The binder covers a surface of bacterial chitooligosaccharide deacetylase made up of the N-terminal helix, a hydrophobic patch near the C-terminus and the charged residues around them. It is an 88-residue minibinder that meets this surface mainly through two helices.

Target sequence: MKRAVQTIVRRAHVTFLRKPLPDKICLYGHSLAGRQAALDEFLSRFIDMGYRFVGPDPFFEQPGRMVLLSFDDNYQSWFDALPVFERRGAVATFYVNTLPFRDTASADELKWFFARISAEPEPTLSTDELRTMAASGQVIGAHTHTHPLLSAVPHAEAKREIAQSKEILEDVLGTEIAHFAYPFGMRRHFTKALQDDCFELGFRTVATGIPCQHFGPLQPGLIHRTCWDLDAPFEHNIETIGIDGRLFERLTGYNPTVGGY

Starting binder sequence: SAEDESEEEVLKIFEAFMLDIYERAYDKFSEFSDDPDDIEHFKHVFAISMNRLRKEIANDESDSDELELVLPLIINGEPKTIIVPVTV

In silico complex, binder last:
Amino acid sequence: MKRAVQTIVRRAHVTFLRKPLPDKICLYGHSLAGRQAALDEFLSRFIDMGYRFVGPDPFFEQPGRMVLLSFDDNYQSWFDALPVFERRGAVATFYVNTLPFRDTASADELKWFFARISAEPEPTLSTDELRTMAASGQVIGAHTHTHPLLSAVPHAEAKREIAQSKEILEDVLGTEIAHFAYPFGMRRHFTKALQDDCFELGFRTVATGIPCQHFGPLQPGLIHRTCWDLDAPFEHNIETIGIDGRLFERLTGYNPTVGGY
Amino acid sequence: SAEDESEEEVLKIFEAFMLDIYERAYDKFSEFSDDPDDIEHFKHVFAISMNRLRKEIANDESDSDELELVLPLIINGEPKTIIVPVTV
């Protein structure tokens, strides 16, 4: 019994995952602490497959094989990894919370922030490190001021959190911040009204954590992203991207490779 | 035997196995919500968790034929974990 089921599962795996990867892939992660070698390998492997690592504007505007690689929250380890991105000619997008900057937050605010996001404390960016990343050609986006669950707070508070992060980042960098990612990022963590507010505030793109692959036409300004686990082997992450969503749609009525509002 | 089945037959058997797990998982989930947004969230978590379970089944070296599908959901703003026993 068990060996027969294992054989079926193993054989179905090969058949199920033979679909080619999509031309346009959206990935996200968080901290890069201790992960520079894994990052370098992942960048190299995608480049060898003919992908370019681009920011959101070229991702929507240009044809071809592209990865929109992004990172959420606020980590000094992003700055520490900058030489890896530069060496590979890779542009990533960093969606930044603005409360926890190391040079402006108190120790109590930093402790509170990491408790809120349920993460072990790590060094955060200074505003000077952020300027260096932007000057290097990396894309900076907003991720709210304090990382609230936007659907669980009053709408006016949610809108203020979004706008404040945009304003703070624009003040720090002296340039437009046109890209936003929702905290937590699942469909239940944001609303259509907040999405509309983001575009009214001047964002060109909004990003979720809904693991959709872009097999069909892109929806203007909407980015759905698969979580990328740098602690796992490359092949593990590729299998997640390469899953044929039609099987799940047939079984459940839900296709994890199709997103949108 | 499983090694002798055609690729088409292997896929059909696998789909039936997944469908059985899905129906049992949905029955448990339906006790907590019928809200369309919660249902979509459930289906999304099922897809991710089932893919992880598939890999666990393929690599399990133990003599036990019991595994679990673990669904870490958020329903009405609260964590709810649904566990579905799976016999392999």
């Amino acid at each position: 019994m068990k060996r027969a089921v294992q054989t079926i599962v193993r054989r179905a795996h090969v058949t199920f995952l033979r679909k080619p990867l999509p031309d346009k892939i959206c990935l996200y992660g968080h901290s890069l602490a201790g992960r520079q070698a894994a990052l370098d390998e992942f960048l190299s492997r995608f480049i060898d497959m003919g992908y370019r690592f681009v920011g959101p504007d070229p991702f929507f505007e240009q044809p071809g094989r592209m990865v929109l690689l992004s990172f959420d929250d606020n980590y000094q380890s992003w700055f520490d990894a900058l030489p890896v991105f530069e060496r590979r000619g890779a542009v990533a997008t960093f969606y930044v919370n603005t409360l926890p900057f190391r040079d402006t937050a108190s120790a109590d605010e930093l402790k509170w922030f990491f408790a809120r996001i349920s993460a072990e404390p790590e060094p955060t960016l200074s505003t000077d490190e952020l300027r260096t990343m932007a000057a290097s050609g990396q894309v900076i986006g907003a991720h709210t001021h304090t990382h609230p669950l936007l659907s669980a707070v009053p709408h006016a508070e949610a809108k203020r959190e979004i706008a404040q992060s945009k304003e703070i980042l624009e003040d720090v960098l002296g340039t437009e911040i046109a890209h936003f990612a929702y905290p937590f990022g699942m469909r239940r963590h944001f609303t259509k009204a907040l999405q509309d507010d983001c575009f009214e505030l001047g964002f060109r793109t909004v990003a979720t954590g809904i693991p959709c692959q872009h097999f069909g036409p892109l929806q203007p300004g909407l980015i759905h992203r698969t979580c990328w686990d740098l602690d796992a082997p490359f092949e593990h992450n590729i299998e997640t991207i390469g899953i044929d969503g039609r099987l799940f749609e047939r079984l459940t009525g839900y296709n994890p490779t199709v997103g949108g509002y | 035997s499983a090694e002798d089945e055609s690729e088409e037959e292997v896929l059909k058997i696998f789909e039936a196995f997944m469908l059985d797990i899905y129906e049992r998982a949905y029955d448990k989930f339906s006790e907590f919500s019928d809200d369309p947004d919660d249902i979509e969230h459930f289906k999304h978590v099922f897809a991710i968790s089932m893919n992880r379970l598939r890999k666990e089944i393929a690599n399990d070296e133990s003599d036990s034929d019991e595994l679990e599908l673990v669904l870490p959901l958020i329903i009405n703003g609260e964590p709810k974990t649904i566990i579905v026993p799976v016999t392999v």

All structures and outcomes here come from computational prediction of the interface, not from measurement. Each trial is built on the current lead, the best design so far, and compared with it. Replacements are always in the binder.

Problem: His44 touches target Met186 and Pro211 and hydrogen-bonds to Tyr254, Asn51 meets target Ile243, and Asn76 has no steady contact. What follows from changing His44 to Val, Asn51 to Leu and Asn76 to Trp?

Solution: The combination is predicted to be damaging, and the binder cannot be placed reliably. Losing the histidine's hydrogen bond may matter, but the three effects cannot be separated.

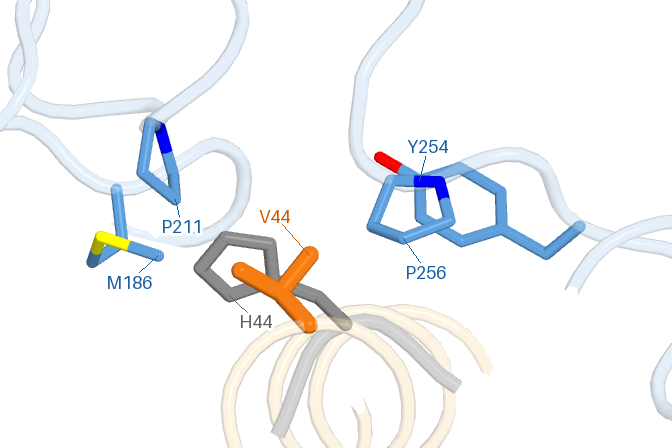
His44 to Val beside target Met186, Pro211 and Tyr254, with the old side chain gray, the new one orange and target residues blue. These views use one predicted model apiece and draw its polar contacts as dashes; only those that persist from model to model count as bonds in the text.

Problem: Val10, in the first helix, sits against target Ile8, Arg11 and Ala12. How does Val10 to Phe fare?

Solution: Predicted affinity decreases, and no dependable binding arrangement emerges. The ring is probably too large for this spot against the target's N-terminal helix.

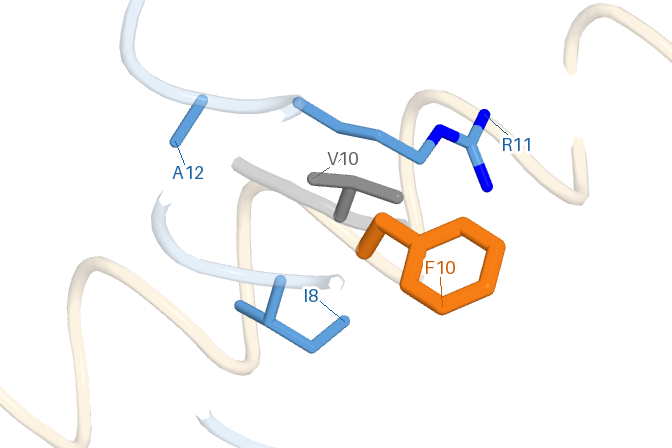
Val10 to Phe, overlaid on the earlier pose, with target Ile8, Arg11 and Ala12.

Problem: One turn along, Ile13 touches target Ile8. What does Ile13 to Trp do?

Solution: It is predicted to be tolerated, and the current lead stays. The tryptophan reaches target Val5 as well as Ile8, but binder Phe17 loses Val5, so one contact may simply substitute for another.

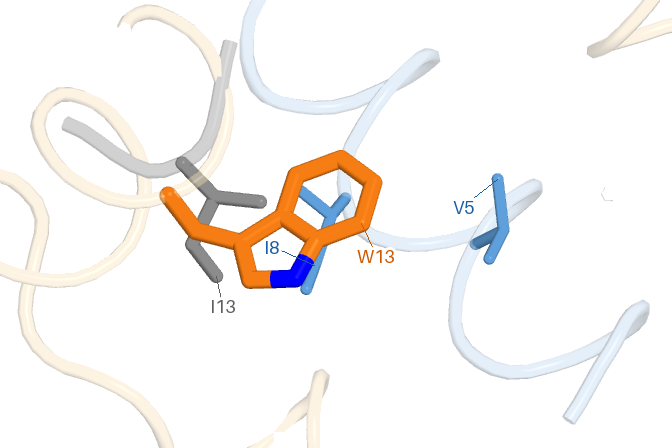
Ile13 to Trp with target Val5 and Ile8.

Problem: In the first helix, Phe14 contacts target Val9 and Ala12, and Phe17 contacts target Val5. In the second, Lys55 touches target His236 and forms a salt bridge with Glu239. What comes of Phe14 to Val, Phe17 to Val and Lys55 to Ala together?

Solution: A large predicted gain makes this the current lead. Val14 touches target Ile8, Val9 and Ala12, Val17 has no steady partner, and Ala55 rests against target Glu239. Binder Glu56 now reaches target His236. Removing the long lysine may let the second helix settle more comfortably, though this trial alone cannot assign credit.

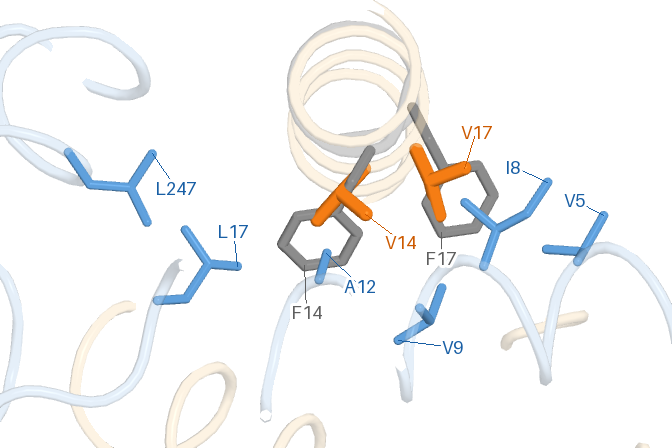
Phe14 to Val and Phe17 to Val with target Val5, Ile8, Val9 and Ala12.

Problem: Lys43, in the second helix, lies along target Thr252 and Tyr254 and hydrogen-bonds to the Thr252 backbone. What is the effect of Lys43 to Tyr?

Solution: Predicted affinity decreases sharply, leaving the binder's placement uncertain. A rigid ring probably cannot reproduce the way a flexible lysine delivers its amine to the target backbone.

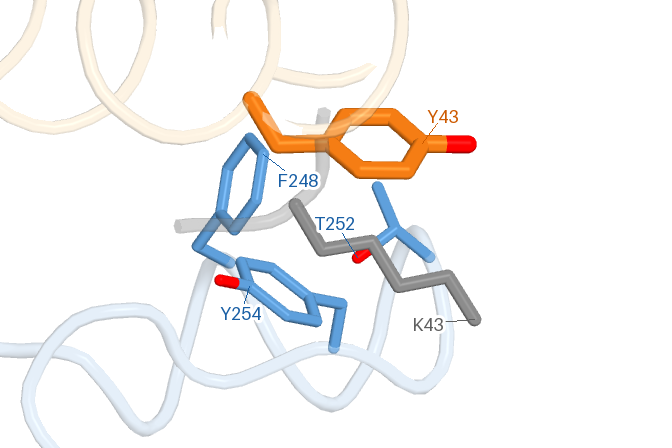
Lys43 to Tyr with target Phe248, Thr252 and Tyr254.

Problem: Val10 contacts target Ile8, Arg11 and Ala12, Glu40 pairs with target Arg187 and touches Tyr254, and His41 grazes target Met186 and Arg188. How do Val10 to Phe, Glu40 to Tyr and His41 to Gln perform together?

Solution: The predicted loss is large, with no trustworthy model of the complex. Phe10 is unfavorable alone in the starting design, and removing the acid at position 40 may add to the cost.

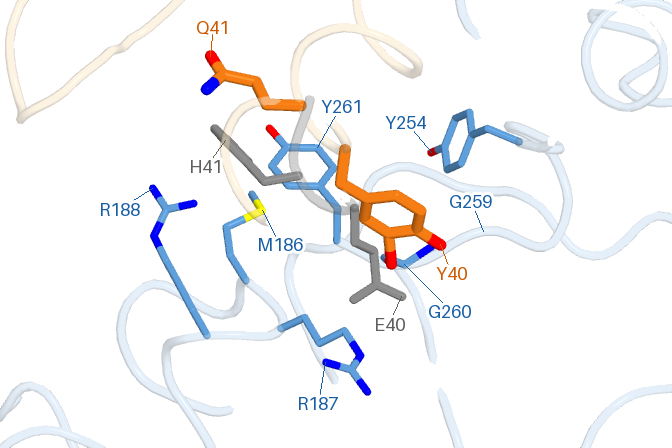
Glu40 to Tyr and His41 to Gln with target Met186, Arg187, Arg188 and Tyr254.

Problem: What if the only replacement is Glu40 to Trp, at the second-helix residue that meets target Arg187 and Tyr254?

Solution: This is predicted to be damaging. Tryptophan lies against target Gly253 and Tyr254 but cannot form the salt bridge, and binder His44 loses target Met186. A new bridge from binder Asp35 to target Arg188 apparently does not compensate, suggesting that this arginine-bearing edge prefers an acid at position 40.

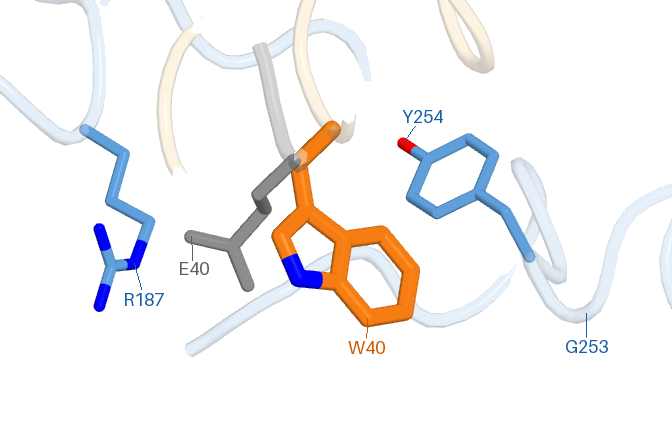
Glu40 to Trp with target Arg187, Gly253 and Tyr254.

Problem: The binder's C-terminal Val88 only brushes target Lys2 and Val5. What happens with Val88 to Leu?

Solution: Predicted affinity is essentially unchanged, and the replacement is not kept. Leucine rests on target Val5, a peripheral contact that seems to count for little.

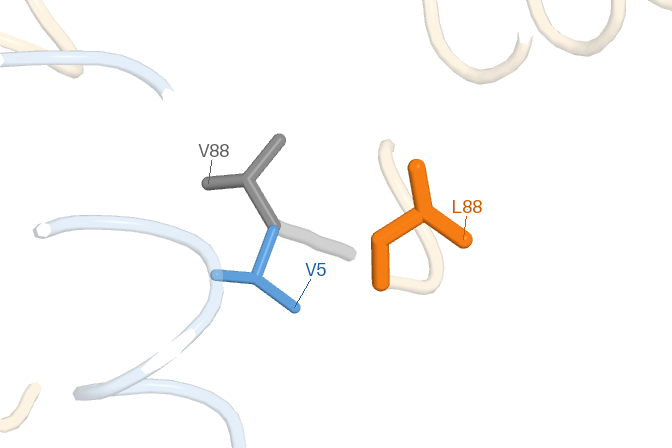
Val88 to Leu beside target Val5, with the old binder overlaid on the new pose.

Problem: Val17 makes no steady target contact in the current lead. How does Val17 to Phe, the starting residue, compare?

Solution: It is predicted to be advantageous and is carried forward. The ring reaches target Val5 and Val9, probably spanning a hydrophobic gap too wide for valine. Elsewhere, binder Arg52 gains a hydrogen bond to the backbone of target Cys227.

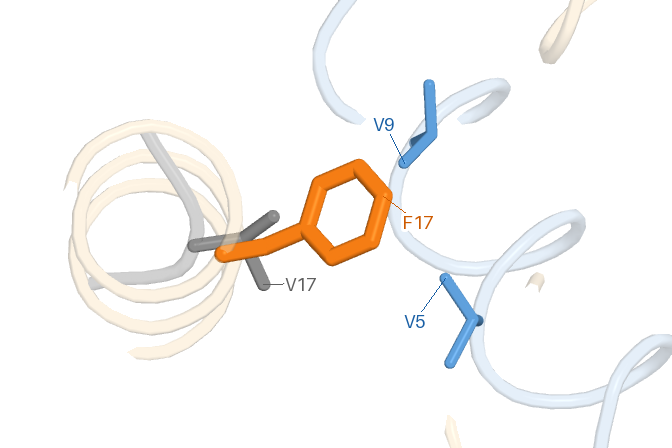
Val17 to Phe with target Val5 and Val9.

Problem: Ala47, in the second helix, faces target Phe248 and Pro256. What results from Ala47 to Trp?

Solution: The result is a predicted loss. Tryptophan adds target Ile243, Gly245 and Thr257 to those contacts, but binder Val14, Phe17 and Met18 each lose a hydrophobic partner. Its bulk may disturb the seating of the first helix.

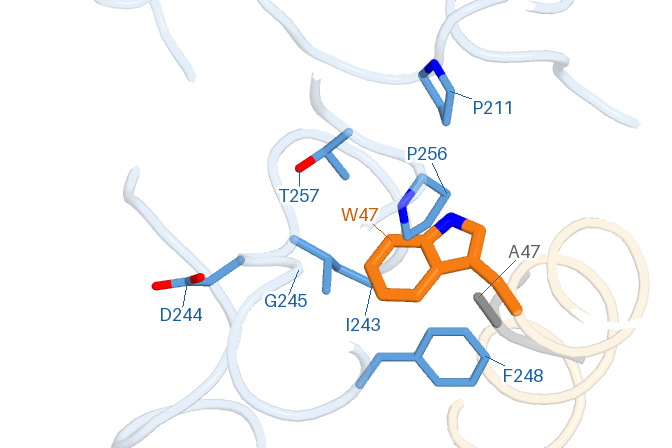
Ala47 to Trp with target Ile243, Gly245, Phe248, Pro256 and Thr257.

Problem: Neighboring Phe46 lies against target Phe248 and Thr252. Where does Phe46 to Met leave the design?

Solution: It is predicted to be strongly damaging. Methionine keeps only target Phe248, while binder Met18 loses that residue and binder Lys43 loses its packing against target Thr252. The aromatic ring likely supports this whole cluster.

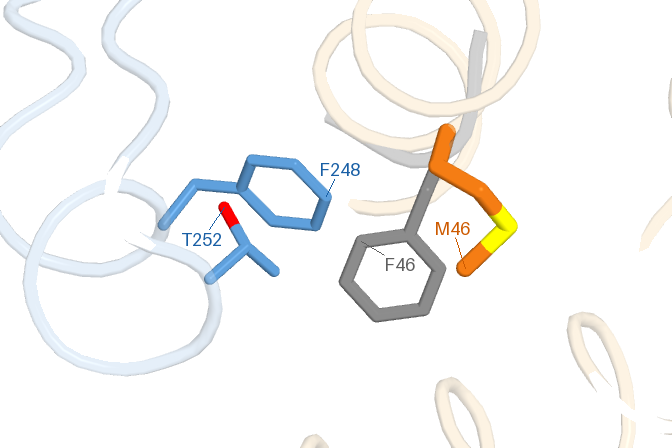
Phe46 to Met with target Phe248 and Thr252.

Problem: Glu7 touches target Phe16, Arg54 touches target Leu17, and Asp63, in a loop, skims target Lys2. What do Glu7 to Gln, Arg54 to Ala and Asp63 to Glu bring?

Solution: Predicted affinity decreases. Gln7 only grazes target Thr15 and Phe16, Ala54 scarcely reaches target Val9, His13 and Leu17, and Glu63 has no steady contact. Losing the arginine's reach is a plausible cause, but it is not tested alone.

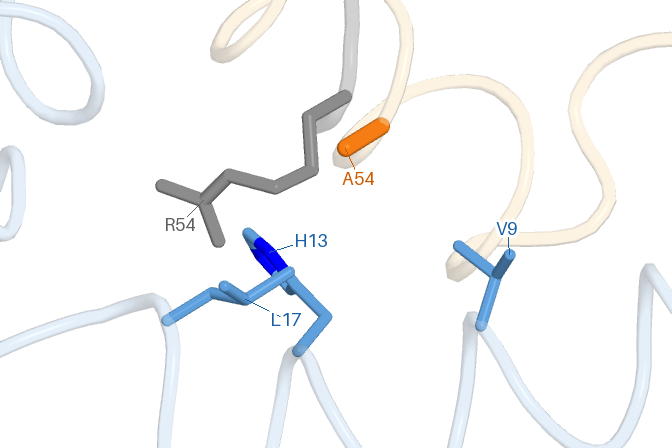
Arg54 to Ala with target Val9, His13 and Leu17.

Problem: Met18 nestles against target Phe248 and Leu251, while Ala55 and Glu56 touch target Glu239 and His236, respectively. What about Met18 to Gln, Ala55 to Leu and Glu56 to Gln?

Solution: There is a large predicted loss, and the binder has no reliable position. A polar amide may suit the hydrophobic patch poorly, and leucine may crowd position 55, but no single replacement can be blamed.

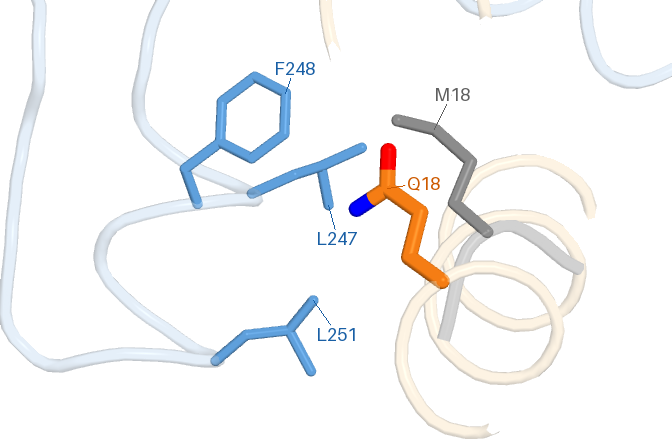
Met18 to Gln with target Leu247, Phe248 and Leu251.

Problem: How does the design respond to Ala47 to Val, at the position facing target Phe248 and Pro256?

Solution: Predicted affinity decreases steeply. Valine keeps both contacts, yet binder Glu40 loses a salt bridge with target Arg188, and binder Ser62 and Ser64 lose hydrogen bonds to target Lys2. Since tryptophan is also unfavorable, close approach here probably requires a small residue. Valine's branching next to the backbone may be especially awkward in a helix.

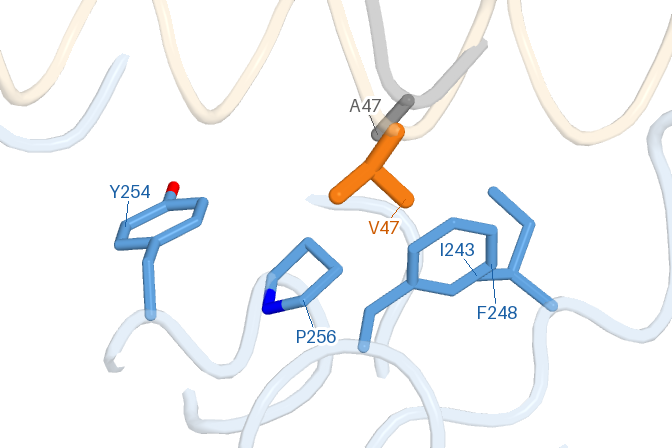
Ala47 to Val with target Ile243, Phe248, Tyr254 and Pro256.

Problem: Val14 touches target Ile8, Val9 and Ala12. What is the outcome of Val14 to Phe, as in the starting sequence?

Solution: Predicted affinity increases, and this becomes the current lead. The ring gives up target Ile8, keeps Val9 and Ala12, and adds Leu17 and Leu247. It likely helps by linking the target's N-terminal helix with its C-terminal hydrophobic patch.

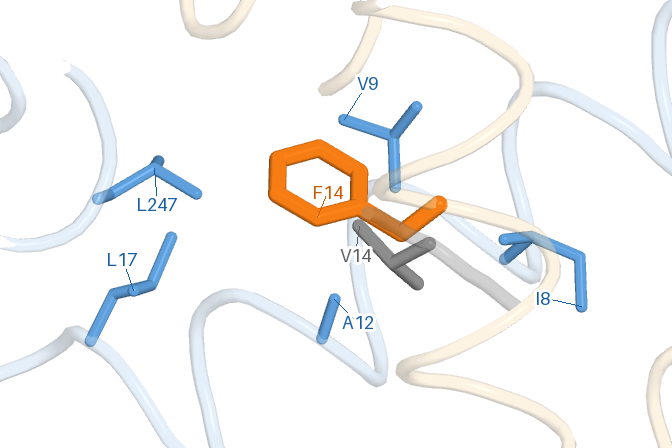
Val14 to Phe with target Val9, Ala12, Leu17 and Leu247.

Problem: Glu7, early in the first helix, lies against target Thr15 and Phe16. What does the charge reversal Glu7 to Lys do?

Solution: It is predicted to be tolerated, with no clear advantage, so it is not adopted. Lysine keeps both contacts, although binder Ala2 loses its packing on the target helix. Position 7 probably contributes through its carbon chain more than its charge.

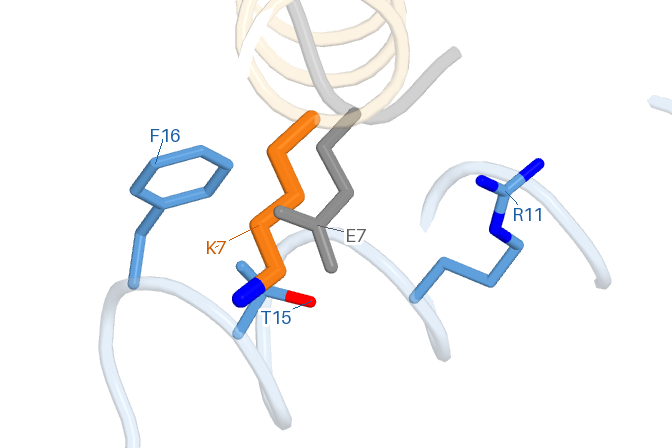
Glu7 to Lys with target Arg11, Thr15 and Phe16.

The best design of the series is: SAEDESEEEVLKIFEAFMLDIYERAYDKFSEFSDDPDDIEHFKHVFAISMNRLRAEIANDESDSDELELVLPLIINGEPKTIIVPVTV

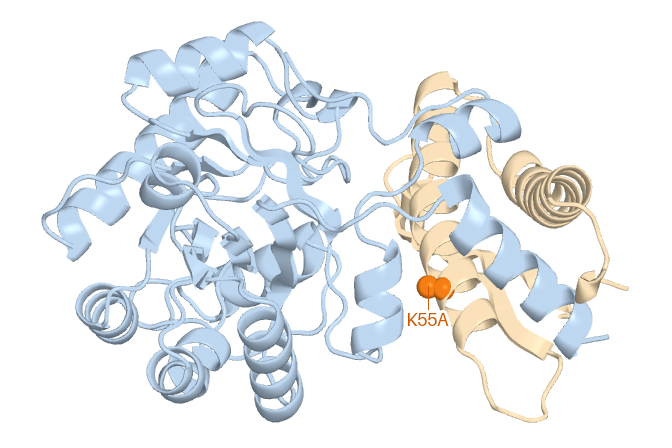
The whole final complex, with the target pale blue, the binder pale orange and the Lys55 to Ala replacement as orange spheres.

With both phenylalanines restored, this design differs from the start only by Lys55 to Ala, which therefore accounts for its large predicted gain. Ala55 touches target His236, and target Glu239 now pairs with binder Arg54 and hydrogen-bonds to binder Asn59. The small side chain may make room for this polar network.

The predictions favor a hydrophobic center, with binder Phe14 and Phe17 on the target's N-terminal helix and binder Phe46, probably helped by Met18, on target Phe248. They favor compact residues where the fit appears tight: valine at binder position 10 and alanine at 47 and 55. At the rim, they favor binder Glu40 near the target's arginines and binder Lys43 at the backbone of target Thr252, with less direct support for binder His44 and Arg54. Binder positions 7, 13 and 88 accept the alternatives tried. The changes to avoid are added bulk at 10 or 47, aromatic rings in place of the charges at 40 and 43, and removal of the rings at 14, 17 or 46.